Engineer: The site on the RNA-binding protein YhbY from Coxiellaceae sets hydrophobic side chains among acids and lysines, so a binder has to cover a greasy patch while accommodating both kinds of charge.

The target sequence is: MMLTRSFQKTLIAKAHSLKPVVQLGQNGLTPAVHDEIDVQLLKHELIKIKLNVQDKEAFEELVRLIPEKHQAFCIQSIGRTIVLYKENPNLRK

The starting minibinder, 87 residues long, is: DEEAELRRLIRRLSRAYRRAARRMGRRGEYRRLERELRREPSPASKLIEMLLFGRELARENPGPDEEARRLYREGLRLLLSAQDRRR

Co-folded model of the target and the binder:
Amino acid sequence: MMLTRSFQKTLIAKAHSLKPVVQLGQNGLTPAVHDEIDVQLLKHELIKIKLNVQDKEAFEELVRLIPEKHQAFCIQSIGRTIVLYKENPNLRK
Amino acid sequence: DEEAELRRLIRRLSRAYRRAARRMGRRGEYRRLERELRREPSPASKLIEMLLFGRELARENPGPDEEARRLYREGLRLLLSAQDRRR
């Protein structure tokens, strides 16, 4: 799936008011964290995640890995947060 | 079919989560979930709500039993595979 620029801008605007629903702690990307990200994307399609990582290179690696693992788009990366989008048509059935 | 599989899984999860909530002293939260599920329009949306509830129970230790955890993983796999088929 590819996102248009117009749709991406809409998502960025919506993301402004979001609070993180997942926070990555000292244990990093555990299986439980991955499952939570999946369930939150299934429920909300657009979510904010806080990555409590001090190292810049580790942060940048997570920004690459998380969208790939969850087959989601990273819409925005500001500070230690990222915003993910993954469409779930099954919400409307 | 897929919808029937979702409904069967929902029933199994309901029994498992009701049992877990009772053991954990959280029966009131489970009853609230049941009321919320009546408002969900589809089996897929009901299953999503149930998985969120199961995650909440799992924040405590001990949380849901092994059968509940297995059903959780099965439900998540089913939802993700259905989502992938629509991409």

How do they meet?

Analyst: The structures and binding effects here all come from computational prediction, not from laboratory measurement. Binder helices 3 and 4 cover the target's V39 and L42. Around these lie target D35, E36, D38 and K43, while the end of helix 4 reaches the target's tail, from K86 to K93. Each candidate is built on, and compared with, the best so far, which is the working design.

Engineer: The first candidate is L80K/A82V/Q83R. Binder L80 rests on target D38 and L42, A82 grazes target N90, and Q83 lies against target N88 while hydrogen-bonding to K86 and the E87 backbone. What happens?

Analyst: It is predicted to strengthen binding and becomes the working design. K80 gives up target L42 but forms a salt bridge with D38. R83 lies against target L42, N88 and the like-charged K86, which now pairs with binder D84. V82 still only grazes. The new charge pairs plausibly help, though no replacement is isolated.

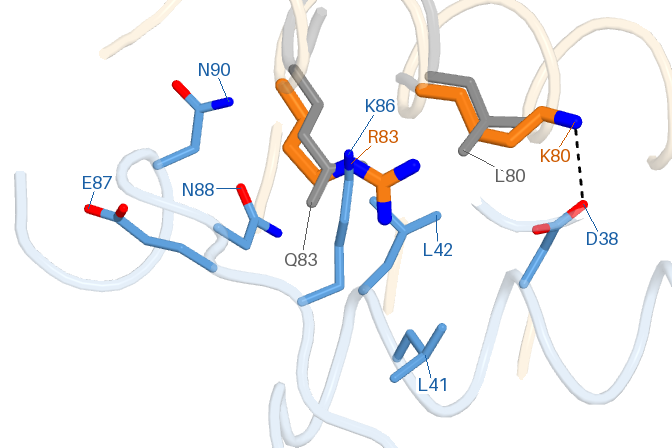
Q83R and L80K near target D38, L42 and K86, with old side chains gray, new ones orange and target residues blue. The close-ups each come from a single predicted structure, whose polar contacts are dashed; the discussion ignores those that don't recur across predictions.

Engineer: What about V82A/R87F? V82 brushes target N90, and R87 brushes target E87 and P89.

Analyst: The pair is expected to reduce affinity. A82 keeps its faint contact, while F87 finds no lasting partner. Losing a positive charge near target E87 might matter, but such light contacts explain little.

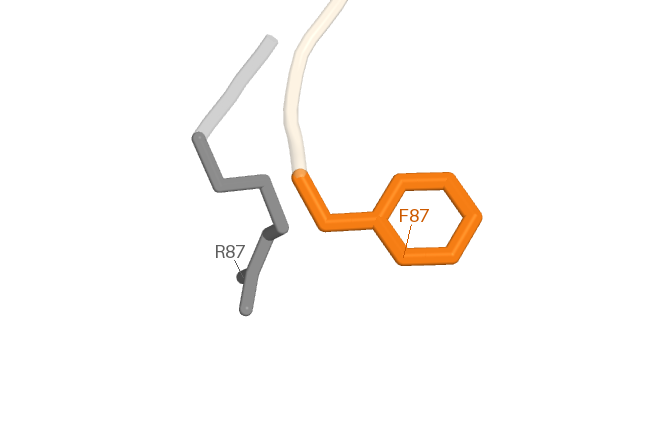
R87F, with the old binder laid onto the new pose and no target residue close enough to draw.

Engineer: In L79F/R83L, both old residues touch target L42, and R83 also meets target K86 and N88. How does that fare?

Analyst: Binding is predicted to weaken greatly. The binder has no reliable placement, so new contacts cannot be read. A ring might crowd target L42, or leucine might lack the reach and polarity to suit the tail.

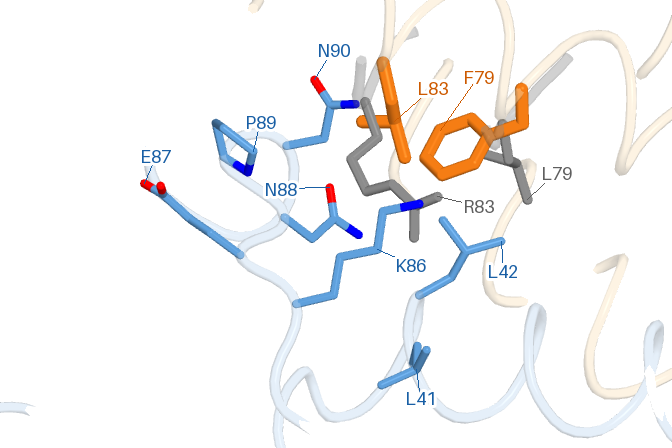
R83L and L79F near target L42, K86 and N88.

Engineer: Take S42Q/L76M/R86W. Loop residue S42 touches target K93, L76 in helix 4 sits on target D35, D38 and V39, and R86 hydrogen-bonds to target N90.

Analyst: That is predicted to be strongly deleterious, and no dependable complex emerges. Separate parts of the interface change together, so the cause stays open.

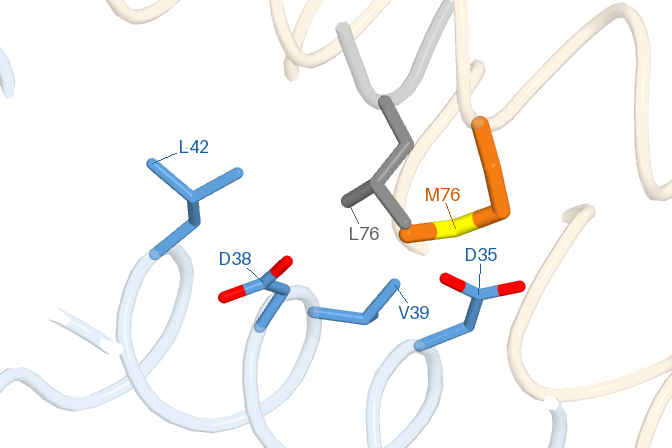
L76M beside target D35, D38, V39 and L42.

Engineer: And L52A/V82I? L52, in helix 3, covers target V39 and K43, while V82 skims target N90.

Analyst: It is predicted to be neutral, so the working design stays. A52 scarcely reaches the old partners, but I82 touches target L91 and makes a backbone hydrogen bond to N90. Binder R59 also gains a salt bridge with target E36. These gains may offset the lost packing.

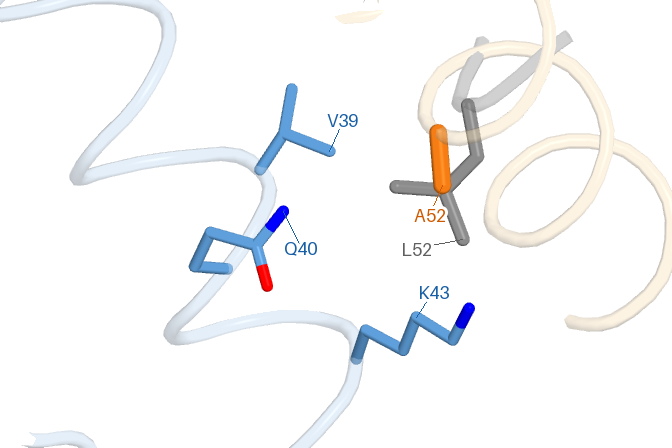
L52A facing target V39, Q40 and K43.

Engineer: L76Y/L79A alters neighbouring turns of helix 4, where L76 meets target D35, D38 and V39, and L79 meets target L42. What follows?

Analyst: A large drop in affinity is expected, with no trustworthy binding geometry. Tyrosine could be too bulky against the target helix, or alanine could leave a gap. This candidate cannot separate the two.

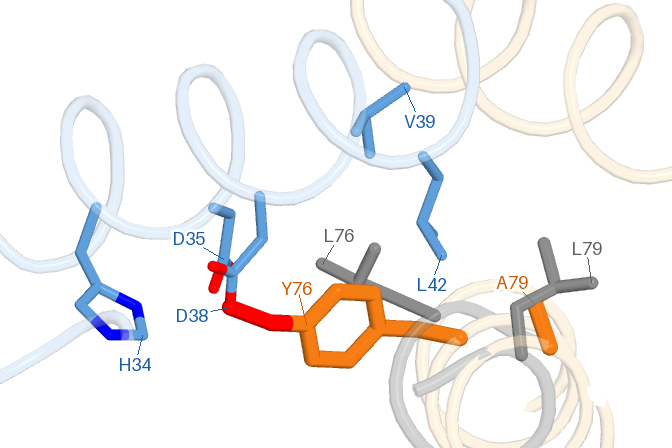
L76Y and L79A near target D35, D38, V39 and L42.

Engineer: Consider I48F/E49P/L76Y. I48 leans on target L42 and K43, E49 forms a salt bridge with that K43, and L76 covers target D35, D38 and V39.

Analyst: These are predicted to weaken binding severely, leaving the arrangement uncertain. Proline removes the charge and lacks the backbone NH that a helix uses for hydrogen bonding, while both rings add bulk. Any of these could contribute.

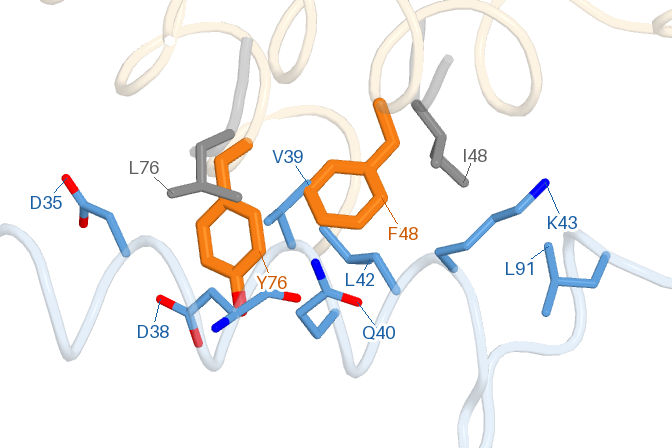
I48F and L76Y, laid onto the earlier design's pose, near target D35, D38, V39, L42 and K43.

Engineer: How about L52I/L76M? L52 contacts target V39 and K43, and L76 contacts target D35, D38 and V39.

Analyst: This is expected to reduce affinity sharply, and the binder cannot be placed with confidence. Both replacements stay hydrophobic and similar in size, which suggests that shape matters: isoleucine branches closer to the backbone, and methionine is unbranched and flexible.

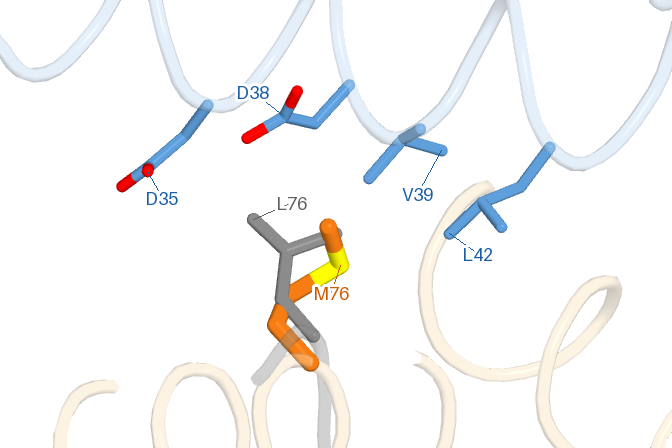
L76M with target D35, D38, V39 and L42.

Engineer: Next is E36R/L79A. The binder's E36, in helix 2, has no steady target partner, and L79 rests on target L42.

Analyst: The combination is predicted to be beneficial and becomes the working design. A79 still touches target L42, and R36 has no steady partner either. Binder P41 and A44 gain contacts with target K93 and N90 respectively, while L76 leaves target V39. A smaller side chain may let the binder settle differently, or the charge reversal may act at a distance. Since alanine is tolerated here, tyrosine looks the likelier problem in L76Y/L79A.

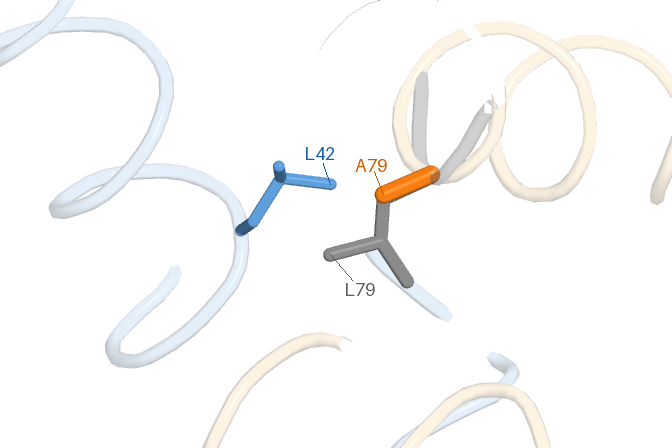
L79A beside target L42.

Engineer: What of E34R/R36E/K80L? Binder E34 and R36 make no stable target contact, and K80 pairs with target D38.

Analyst: Weaker binding is predicted. Neither helix 2 position engages. L80 touches target D38 and L42, and L76 regains target V39, but the D38 salt bridge disappears, as does the one from binder D84 to target K86. Charge pairing may be worth more here than extra hydrophobic contact, although the helix 2 replacements cloud that reading.

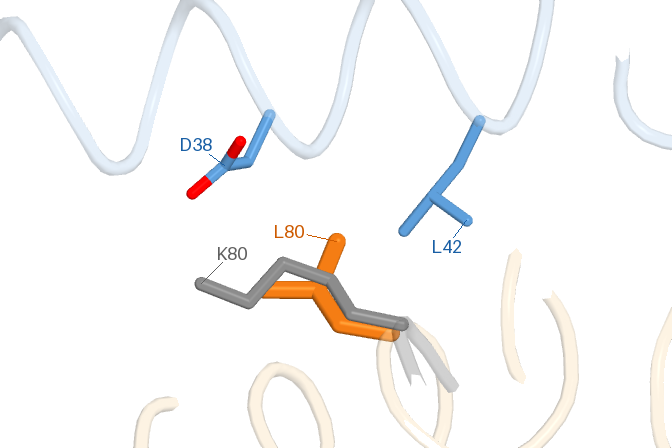
K80L against target D38 and L42.

Engineer: Then L76I/R83P. L76 now sits on target D35 and D38, and R83 spans target L42, K86, E87 and N88.

Analyst: The predicted effect is highly deleterious, with no credible docked structure. Proline probably disturbs helix 4 while removing a long contacting side chain, and isoleucine may fit poorly in leucine's place.

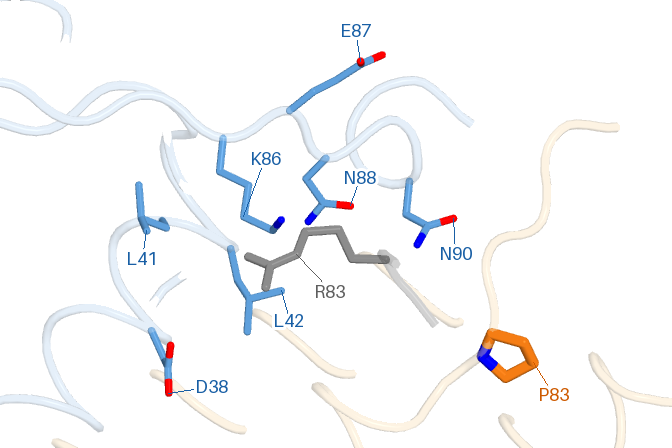
R83P, laid onto the earlier design's pose, near target L42, K86, E87 and N88.

Engineer: What does A44V/R86E do? A44 touches target N90, and R86 hydrogen-bonds to that residue while sitting near the positive target K93.

Analyst: Affinity is expected to stay about level, so neither is kept. V44 retains the contact, E86 meets target P89 and forms a salt bridge with K93, and binder L51 picks up target V39. A salt bridge at the end of a chain may add little, because water competes for both charges.

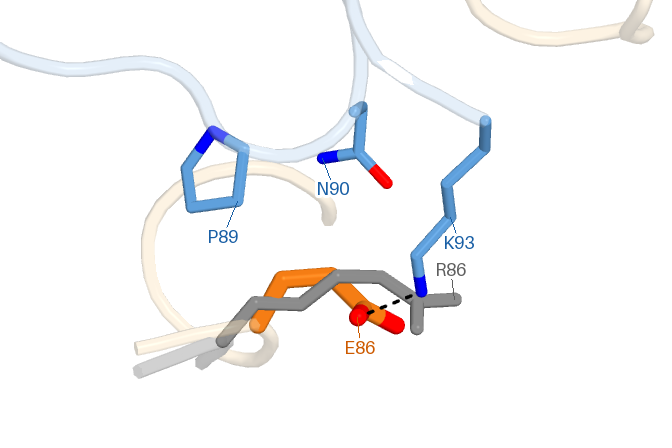
R86E near target P89, N90 and K93.

Engineer: And Y72F/R86A? Y72, in helix 4, only skims target D35 and V39, while R86 has its hydrogen bond to target N90, close to K93.

Analyst: This candidate is expected to enhance affinity and becomes the working design. F72 settles onto target D35 and V39, A86 touches target P89, and binder L51 and R55 gain contact with V39. Binder P41 leaves target K93, and target K86 loses its bridge to binder D84 as binder R87 comes near. Dropping the hydroxyl may allow closer packing, and dropping arginine may ease repulsion, but their shares are unknown.

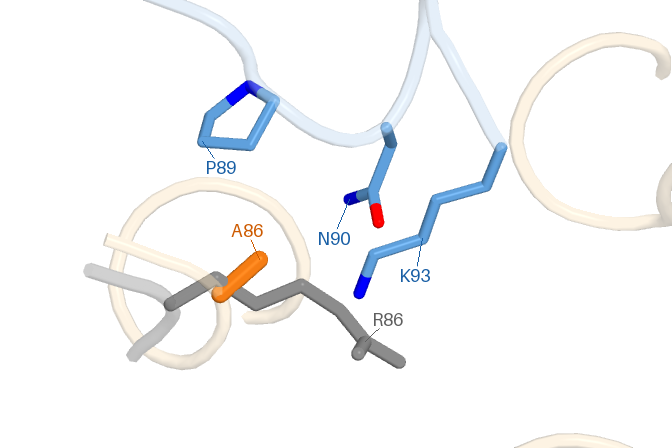
R86A near target P89, N90 and K93.

Engineer: F72E/R83E replaces that ring on target D35 and V39, plus the arginine against target L42, K86 and N88. What is the result?

Analyst: Binding is predicted to weaken substantially. E83 keeps target L42 and N88 and forms a salt bridge with K86, but E72 has no lasting contact. Binder R59 and R73 lose their bridges to target E36 and D35, and A79 leaves target L42. An acid near target D35 is plausibly repelled, and the new charge pair does not appear to compensate.

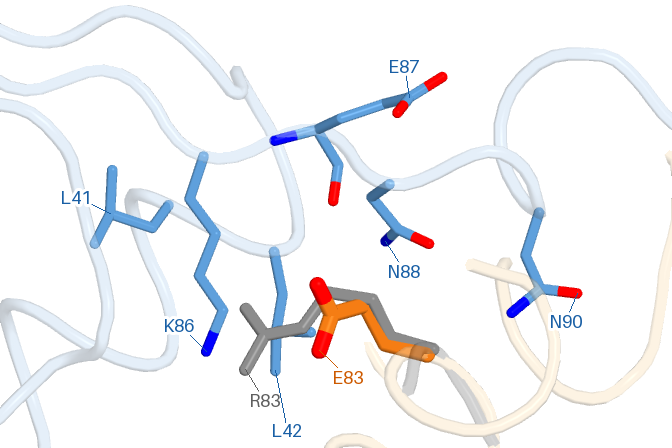
R83E among target L42, K86 and N88.

Engineer: How does E49P/L52I/L76E compare? E49 pairs with target K43, L52 covers target V39 and K43, and L76 lies on target D35 and D38.

Analyst: Much lower affinity is expected, and no convincing pose remains. Proline may distort helix 3, and glutamate would face target acids. Every candidate that replaces L76 shares this outcome, which hints at a need for leucine's shape, although it never changes alone.

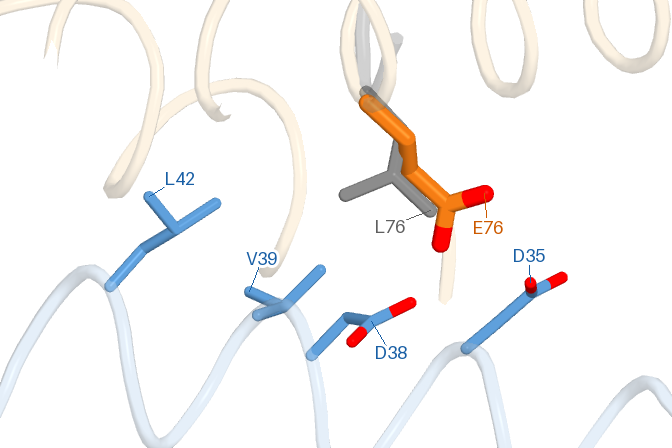
L76E, laid onto the earlier design's pose, near target D35, D38, V39 and L42.

Engineer: What about E40D/R59V? Loop residue E40 grazes target K43, and R59, in helix 3, forms a salt bridge with target E36.

Analyst: That is predicted to be deleterious. Neither new residue holds a target contact, and binder R55 slips off target V39. Valine has neither the charge nor the reach for the salt bridge, a likely cause, though E40D may contribute.

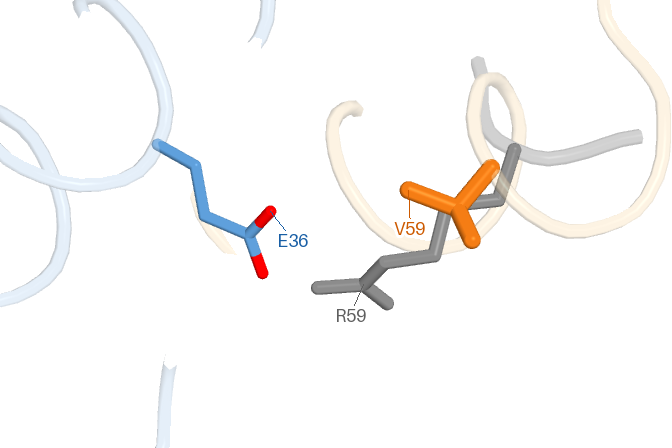
R59V with target E36.

Engineer: Which design comes out best overall?

Analyst: The one carrying E36R/Y72F/L79A/L80K/A82V/Q83R/R86A, which is predicted to bind far more strongly than the start. Its sequence is: DEEAELRRLIRRLSRAYRRAARRMGRRGEYRRLERRLRREPSPASKLIEMLLFGRELARENPGPDEEARRLFREGLRLAKSVRDRAR

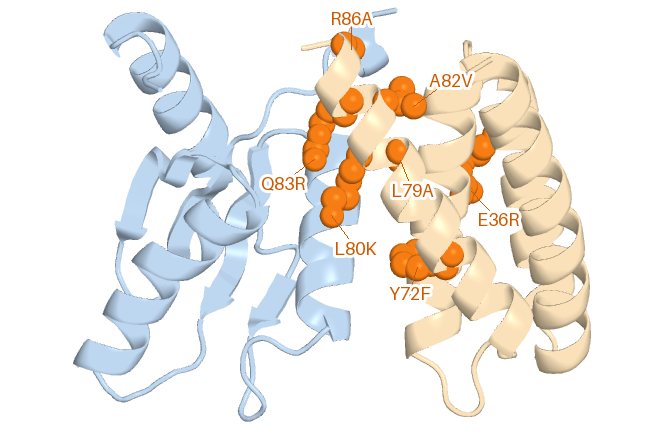
The whole final complex, with the target pale blue, the binder pale orange and side chains that differ from the start as orange spheres.

Engineer: So what does this target want from a binder?

Analyst: The predictions favor a closely fitted hydrophobic centre: binder I48, L51 and L52 over target V39, L42 and K43, with phenylalanine at 72 and leucine at 76 along the same target helix. Alanine suffices at 79 and 86. Around that centre they favor complementary charges, with binder E49 facing target K43, R55 and R59 facing target E36, R73 facing target D35, and K80 facing target D38. Arginine at 83 reaches from target L42 to the tail.

They disfavor candidates that replace L76, put proline in the contacting helices, bring acids to the target's acidic stretch or remove the charges paired with it. Those lessons come from combined replacements, and an added salt bridge to the tail does not guarantee a predicted gain.